# Recognition of a tryptophan-bearing loop and its neighbouring helix by a helical minibinder

The target is the bacterial UPF0102 protein EW640_00835, possibly one domain of it. The binder is a 76-residue helical minibinder.

Target sequence: MKAQTLGRTGEDYATRYLECLGWTILHRNWRCSSGEIDIIARDGDTLVFVEVKTRIASWAGHPLEAITPIKLRTLRTLGLRFLAEGDEWYPKFRFDAIGILWSARQPDLQHVRDVQ

Starting binder sequence: MSMEEKKRLVIKEVREILERVKKKAKAEGMSLEEVKKEMLKERKEYLKGVKDQELRKVAVVEFYSYGNKVLKELAQ

Backbone model:
């Protein structure tokens, strides 16, 4: 039996958080030739592309610091490719980021909506 | 042609395509679901001729933005 990686554990936690908000998870780890989107979900009539970053709660920096302008541009490129290749019309779409500071007691989750 | 000029041309071409879909939809009494399918078909065809990644992004954004306007007008 394989142990889960920190990244997979954080993504699972983010998925449960989004489901508790009432979002529908459409894809996890959606891939194309240009890269990967961690979570694609629906918040009502809005399609949301979500980047998740998880770090160990310790002396390390804040997890959202790893979500740079370059990474956000990459996320936007991949999201628009998902839209360009799909067979479904989505009235609205948005890009979000989730940072998780993983600790032994309780993870600290920060959700930033509509990242620019 | 500058990148800015290319972007404006893409926007113009996408809008012209979607205006033709709107006219067809009115003439044929198309349902909103049929219009969505037609707009998706036109988007796929248009993007075959657009290789530049930045221009493809502009086109996709404009297809959704102007396409939603077309759907709202047809729903009235």
């Amino acid at each position: 039996m394989k142990a889960q990686t920190l990244g997979r554990t954080g993504e699972d936690y983010a998925t449960r958080y989004l489901e508790c908000l009432g979002w529908t998870i459409l894809h996890r780890n959606w891939r194309c030739s240009s890269g990967e989107i961690d979570i694609i979900a629906r918040d009502g009539d809005t399609l949301v592309f979500v980047e998740v970053k998880t770090r160990i709660a310790s002396w390390a920096g804040h997890p959202l610091e790893a979500i740079t302008p370059i990474k956000l541009r990459t996320l936007r490129t991949l999201g628009l490719r998902f839209l360009a290749e799909g067979d479904e019309w989505y009235p609205k779409f948005r890009f979000d980021a989730i940072g998780i500071l993983w600790s032994a007691r309780q993870p600290d989750l920060q959700h930033v909506r509509d990242v620019q | 042609m500058s990148m800015e000029e290319k972007k404006r041309l893409v926007i113009k071409e996408v809008r012209e395509i979607l205006e033709r879909v709107k006219k067809k939809a009115k003439a044929e009494g198309m349902s909103l679901e049929e219009v969505k399918k037609e707009m998706l078909k036109e988007r796929k065809e248009y993007l075959k001729g657009v290789k530049d990644q930045e221009l493809r992004k502009v086109a996709v954004v404009e297809f959704y933005s102007y396409g939603n306007k077309v759907l709202k007008e047809l729903a009235q």

All structures and outcomes here are computed, not measured, so whether any of these designs really binds is unknown.

The site on the target combines a helix, a loop and a strand. The helix offers T77, L80, L83 and A84, with E85 near its end. The loop carries G86, D87, E88, W89 and P91, and the strand contributes F93. The surface is therefore largely nonpolar, with acidic residues and exposed backbone along one side.

The binder meets it with two helices. On helix 2, K36, M39 and L40 lie against the target's W89, R43 hydrogen-bonds to the backbone of L83, A84 and G86, and K44 forms a salt bridge with D87. On helix 3, K57 holds T77, V60 and V61 cover A84 and L80, Y64 reaches L83, W89, Y90 and F93, N68 hydrogen-bonds to W89 and to the backbone of P91, and L71 touches W89.

1. The first mutant carries M39→I and Q53→E. The mutations leave the predicted hold of the binder on the target about as it was. On helix 2, I39 rests against the target's W89 just as M39 did, which probably reflects one nonpolar side chain replacing another. On helix 3, Q53 had no steady partner, whereas E53 touches T77. The starting design remains the best so far.

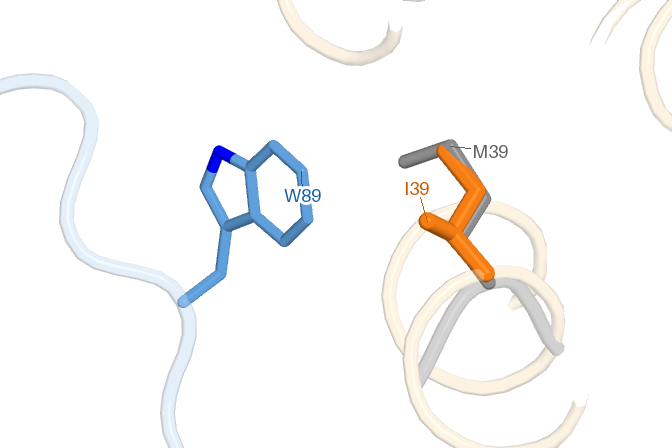
Close-up of M39→I beside the target's W89, with the old side chain gray, the new one orange and the target's residues blue. Dashes in these pictures mark polar contacts in a single prediction; some don't hold up in repeat predictions, and the text doesn't count them.

2. The next mutant combines K36→Y, Y64→M and L71→F. Regarding the target, it is predicted to be a far worse binder than the best design so far, and it is dropped. All three positions touch W89, and Y64 also hydrogen-bonds to the backbone of E88. The model no longer finds a dependable placement for the binder. Methionine cannot replace the tyrosine's hydroxyl, a possible part of the loss, but the three mutations cannot be separated.

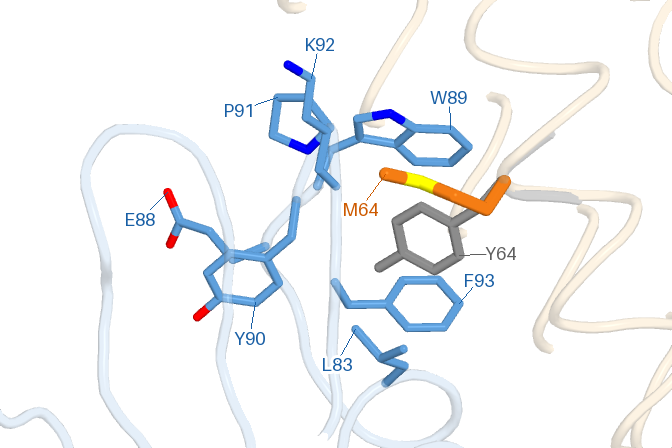
Close-up of Y64→M, laid onto the earlier design's pose, with the target's L83, E88, W89, Y90, P91, K92 and F93.

3. Here K57→Q and V60→F are made together on helix 3. Carrying them, the complex with the target appears far less stable in the prediction than the best design so far, which stays unchanged. K57 had hydrogen-bonded to T77 and lain along L80, while V60 sat on A84. Neither new contact can be read, because the predicted arrangement is uncertain. Phenylalanine is much larger than valine and may crowd the small A84, though the pairing leaves the cause open.

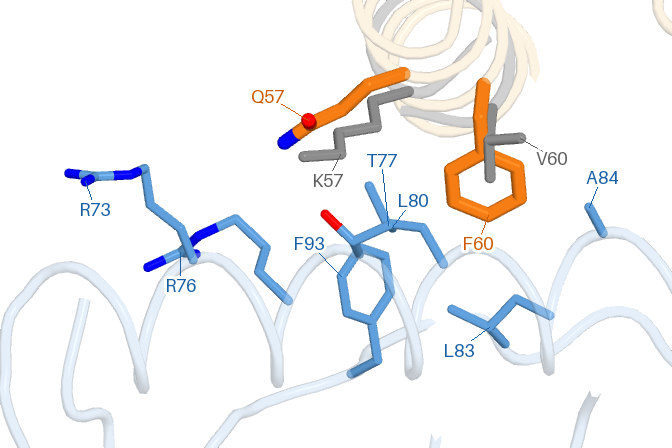
Close-up of K57→Q and V60→F with the target's R73, R76, T77, L80, L83, A84 and F93.

4. A single mutation, G67→R, is tried on helix 3. It leaves the predicted hold of the binder on the target far looser than in the best design so far, and is not kept. G67 makes only a slight contact with W89, yet replacing it costs the model its confidence in the whole arrangement. Since this mutation stands alone, the loss belongs to it; the likely reason is that a long, charged side chain has too little room where glycine had none.

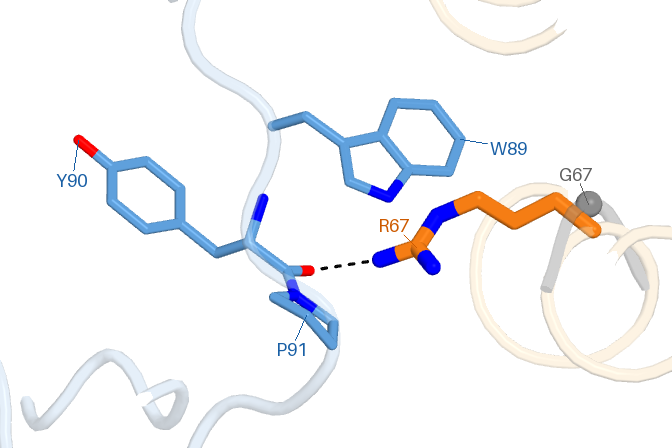
Close-up of G67→R with the target's W89, Y90 and P91.

5. V61→A is also made alone. Regarding the target, the mutant is predicted to be a far worse binder than the best design so far, so V61 stays. V61 lies on helix 3 against L80, a nonpolar residue of the target's helix. Alanine is nonpolar too, but smaller, and probably covers L80 less well. With it, no reliable placement of the binder emerges.

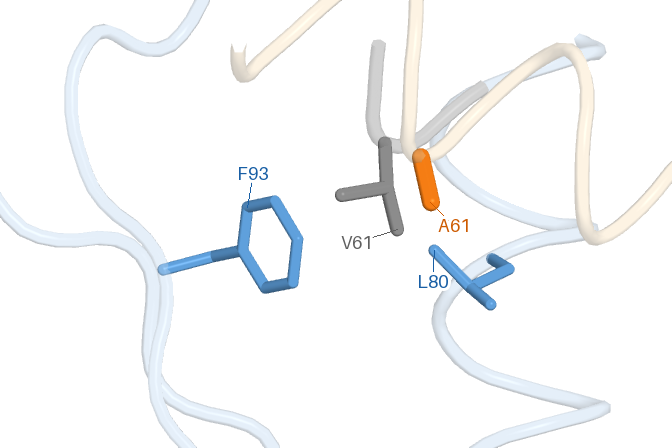
Close-up of V61→A with the target's L80 and F93.

6. This mutant joins K36→L, K57→M and N68→D. Carrying them, the complex with the target appears far less stable, by prediction, than the best design so far, and none is carried forward. K36 had touched W89, K57 had hydrogen-bonded to T77, and N68 had hydrogen-bonded to W89 and the backbone of P91. Methionine cannot make the hydrogen bond that lysine gave T77, which may contribute. The binder's placement becomes uncertain, and the share of each mutation is unknown.

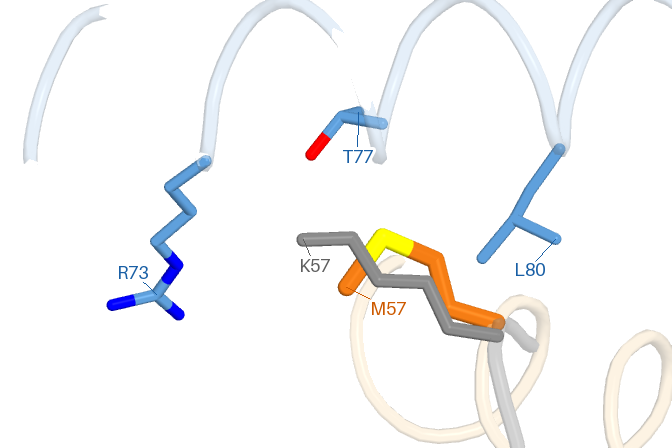
Close-up of K57→M with the target's R73, T77 and L80.

7. K36→F and N68→F place two aromatic rings at positions facing W89. They leave the predicted hold of the binder on the target far looser than in the best design so far, which again stands. Phenylalanine at 68 has no polar group with which to replace asparagine's hydrogen bonds to W89 and the backbone of P91, a plausible cause of trouble. K36 changes at the same time, however, and the modelled arrangement is too unsure to assign blame.

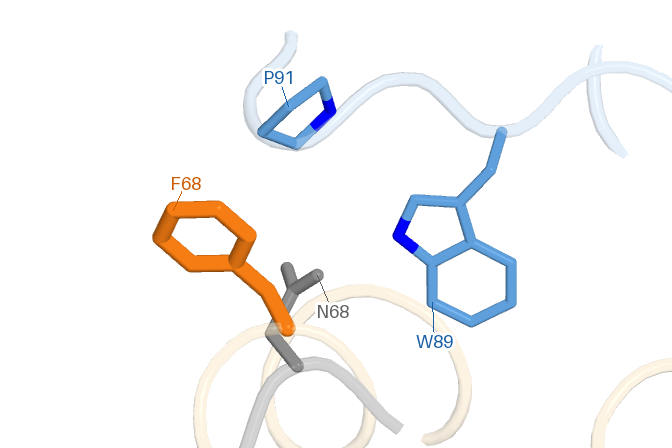
Close-up of N68→F with the target's W89 and P91.

8. K44→A and L47→Q are neighbouring mutations on helix 2. Regarding the target, the mutant is predicted to be a worse binder than the best design so far, and both are discarded. K44 had paired its positive charge with D87; A44 has no steady partner. Position 47 grazes A84 before and after. The missing salt bridge is the likelier explanation, although the mutations were not tested apart.

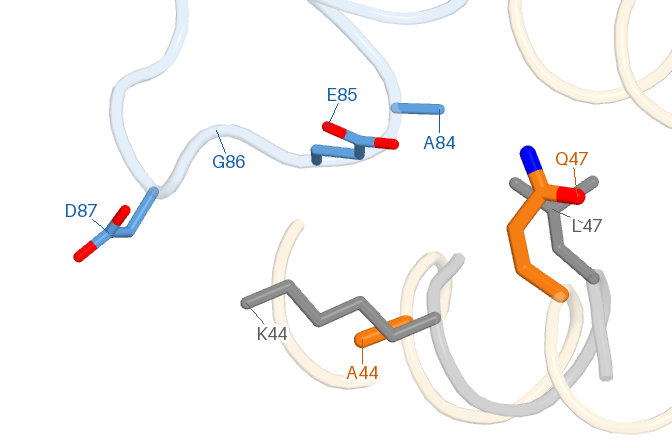
Close-up of K44→A and L47→Q with the target's A84, E85, G86 and D87.

9. Three mutations, M39→I, R43→M and Y64→L, are made together. Carrying them, the complex with the target appears more stable in the prediction than the best design so far, and all three are kept. I39 still covers W89. M43 keeps its contact with A84 but gives up arginine's hydrogen bonds to the backbone of L83, A84 and G86. L64 retains L83, W89 and F93 while losing Y90 and the hydrogen bond to E88. Meanwhile K44 gains E85 and the backbone of G86, and V60 moves from A84 to L80. Nonpolar side chains may simply suit this nonpolar surface better, but no one mutation can claim the gain.

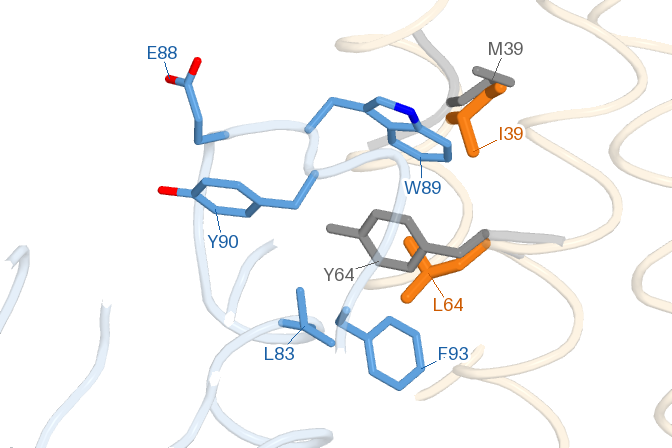
Close-up of M39→I and Y64→L with the target's L83, E88, W89, Y90 and F93.

10. On this new background, L47→A and L64→F are tried. They leave the predicted hold of the binder on the target about as it was in the best design so far, which is retained. F64 meets L83, W89 and F93, the same three residues as L64, suggesting that either nonpolar side chain can serve there. A47 loses a contact with A84 that was slight to begin with, and the unchanged Q53 now touches T77.

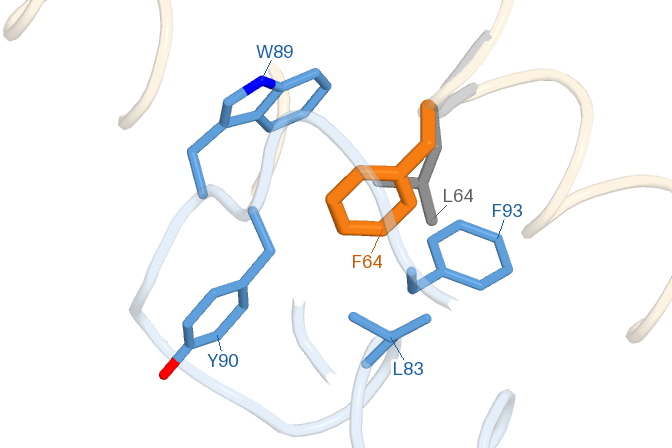
Close-up of L64→F with the target's L83, W89, Y90 and F93.

11. K44→R and N68→V change one polar position on each helix. Regarding the target, the mutant is predicted to be a far worse binder than the best design so far, and neither mutation stays. R44 keeps the salt bridge with D87 and the hydrogen bond to the backbone of G86, losing only its contact with E85. V68 touches P91 but, lacking a polar group, loses the hydrogen bonds to W89 and P91. K57 also lets go of T77, and V61 of L80. The lost asparagine bonds are a reasonable suspect, not a proven one.

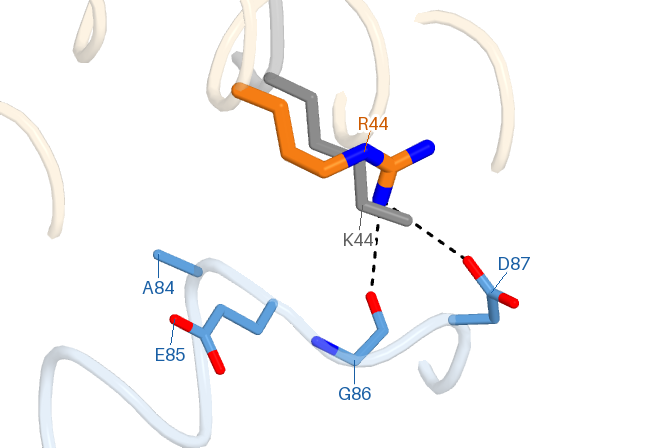
Close-up of K44→R with the target's A84, E85, G86 and D87.

12. V60→I is a single mutation on helix 3. Carrying it, the complex with the target appears more stable in the prediction than the best design so far, and I60 is kept. V60 had been resting on L80 alone; I60 touches both L80 and A84. Isoleucine is slightly larger than valine and equally nonpolar, so the gain probably comes from fuller cover of this part of the target's helix.

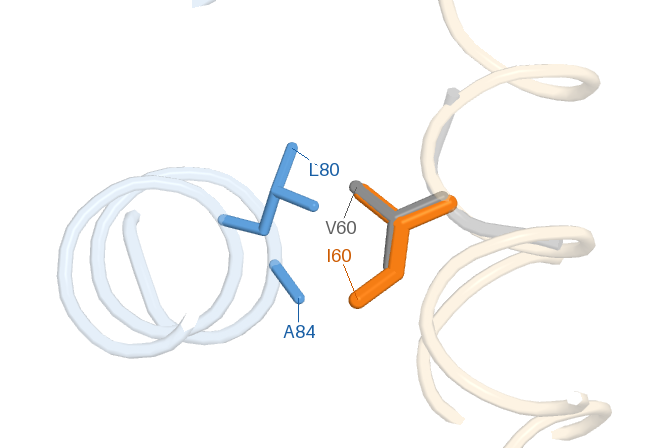
Close-up of V60→I with the target's L80 and A84.

13. K36→R is tested alone on helix 2. It leaves the predicted hold of the binder on the target looser than in the best design so far, and K36 is restored. Both side chains are long and positively charged, and both lie against W89. The listed contacts do not explain the loss.

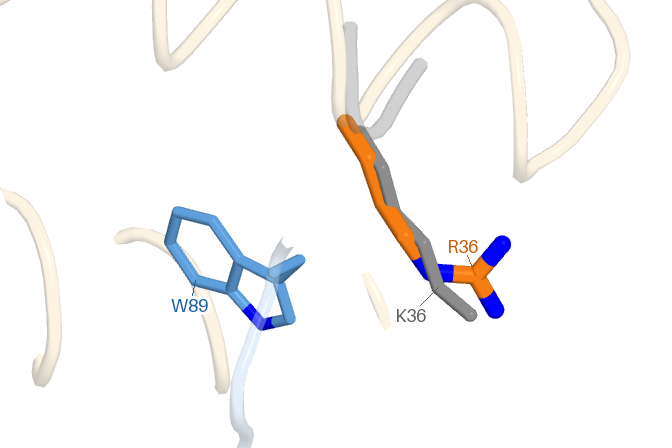
Close-up of K36→R with the target's W89.

14. I60→R and L64→I are made together on helix 3. Regarding the target, the mutant is predicted to be a far worse binder than the best design so far, which is left unchanged. I60 had covered L80 and A84, while L64 had touched L83, W89 and F93. A charged arginine is poorly matched to L80 and A84, a likely source of the damage. The predicted placement is no longer dependable, though, and the part played by I64 cannot be told.

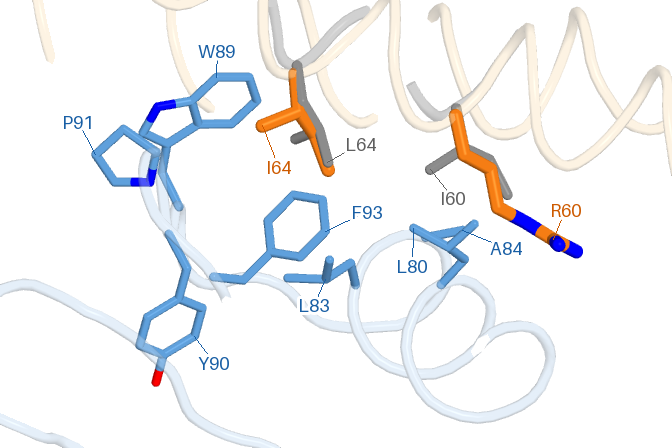
Close-up of I60→R and L64→I with the target's L80, L83, A84, W89, Y90, P91 and F93.

15. This mutant carries K36→L, L40→N and V61→Y. The complex with the target appears far less stable, by prediction, than the best design so far, and all three are dropped. L40 had lain across D87, E88 and W89, with K36 on W89 and V61 on L80. Polar asparagine probably offers W89 a poorer partner than leucine does. The binder again lacks a settled position, and the three effects remain entangled.

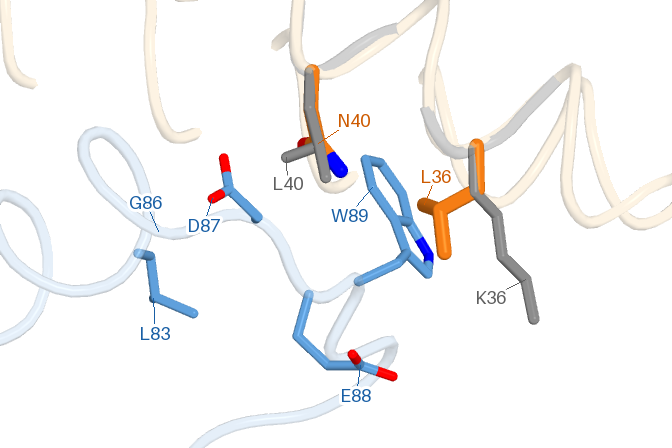
Close-up of K36→L and L40→N, laid onto the earlier design's pose, with the target's L83, G86, D87, E88 and W89.

16. L40→I, I60→Q and L71→M are combined next. They leave the predicted hold of the binder on the target far looser than in the best design so far, and none is adopted. Two of the three exchange one nonpolar side chain for another, at positions touching W89. I60→Q instead puts a polar group where isoleucine had met L80 and A84, which may be the most disruptive step. With no trustworthy arrangement to inspect, that remains a guess.

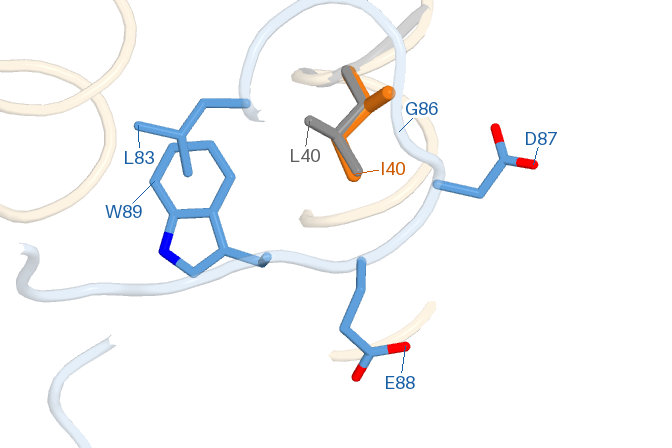
Close-up of L40→I, laid onto the earlier design's pose, with the target's L83, G86, D87, E88 and W89.

17. K36→R, M43→R and E54→K all alter helix 2 or the start of helix 3. Regarding the target, the mutant is predicted to be a far worse binder than the best design so far, so M43 and its companions stay. R43 gains a hydrogen bond to the backbone of L83 and keeps A84, and R36 still touches W89. Yet K44 loses E85 and the backbone of G86, and L64 trades L83 for P91. Position 54 has no steady partner either way. Arginine at 43 may compete with K44, but the three mutations came together.

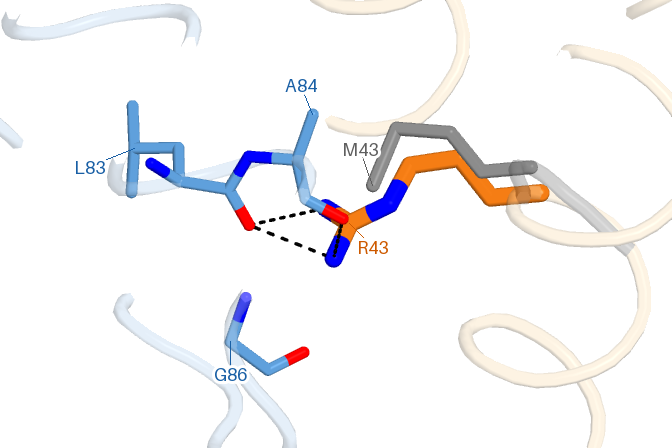
Close-up of M43→R with the target's L83, A84 and G86.

18. K36→E, L40→Y and F63→Y are made together. Carrying them, the complex with the target appears far less stable in the prediction than the best design so far, and they are rejected. The binder now sits differently. E36 forms a salt bridge with R73, and Y40 lies against R76, F93 and F95 instead of D87, E88 and W89. Y63 loses a slight contact with W89. Reversing the charge at 36 probably helps draw that residue to R73, away from W89.

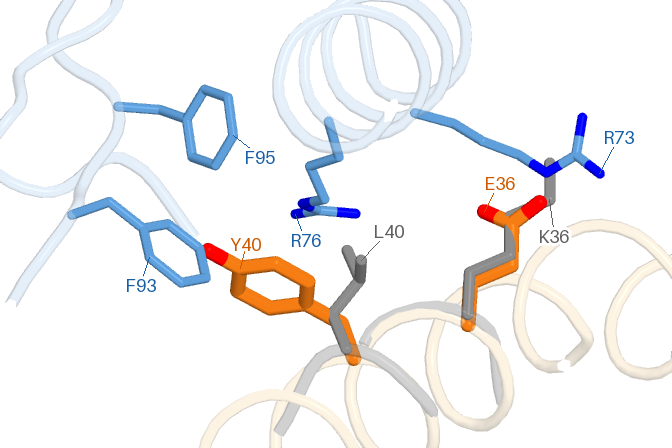
Close-up of K36→E and L40→Y, with the old binder laid onto the new pose, and the target's R73, R76, F93 and F95.

19. K57→N and S65→A are tried on helix 3. They leave the predicted hold of the binder on the target tighter than in the best design so far, and both are kept. N57 preserves the hydrogen bond to T77 and the contact with L80, while Q53 now rests on T77. Position 65 has no steady partner before or after. Asparagine is shorter than lysine and uncharged, which may suit this spot, though S65→A could also contribute.

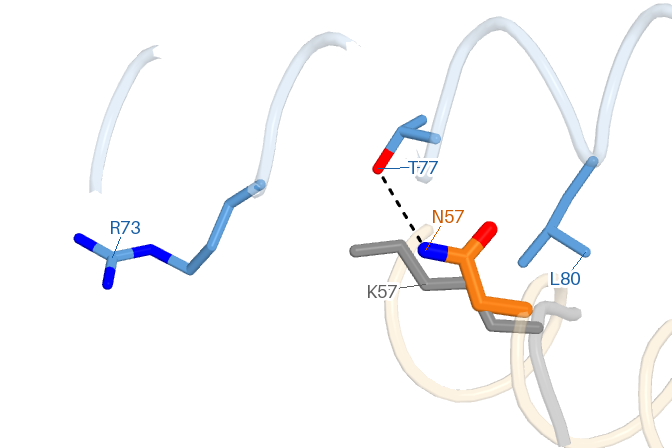
Close-up of K57→N with the target's R73, T77 and L80.

The last mutant is the best overall. It differs from the start by M39→I, R43→M, K57→N, V60→I, Y64→L and S65→A, and is predicted to bind far better than the starting design.

Final binder sequence: MSMEEKKRLVIKEVREILERVKKKAKAEGMSLEEVKKEILKEMKEYLKGVKDQELRNVAIVEFLAYGNKVLKELAQ

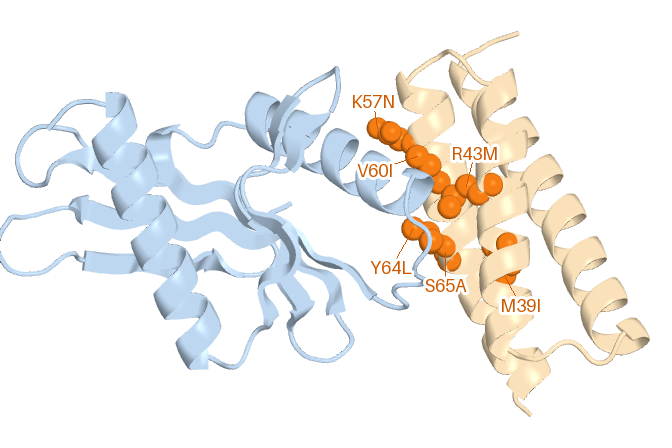
The whole final complex, with the target pale blue, the binder pale orange and the side chains that differ from the start shown as orange spheres.

What the predictions favor is a nonpolar centre with a few well-placed polar contacts around it. Against the target's L80 and A84, position 60 does best with isoleucine; valine is weaker, and the mutants with phenylalanine, arginine or glutamine there all fail, though each carries other changes. V61 should stay, since trimming it to alanine alone is severely damaging. At 64, leucine belongs to an improved design and phenylalanine to an equal one, both meeting L83, W89 and F93. Methionine at 43 is likewise part of an improvement, and the mutant restoring arginine falls far back.

Around W89, isoleucine at 39 is well tolerated. L40 and L71 are best left as leucine, because every mutant altering them does badly, though never through that change alone. K36 also merits keeping: even arginine, tested singly, weakens the prediction. G67 should remain small, as arginine there is ruinous by itself.

The polar positions need side chains that match their partners. K44 suits the acidic D87 and E85 and the backbone of G86; losing its charge coincides with a poorer result. N68 serves W89 and the backbone of P91, and no mutant replacing it succeeds, though none isolates it. At 57, asparagine can keep the hydrogen bond to T77 without lysine's length or charge. The main things to avoid are bulk at G67, lost cover over L80, and polar or charged groups facing L80 and A84. Contacts alone are an incomplete guide, as K36→R shows.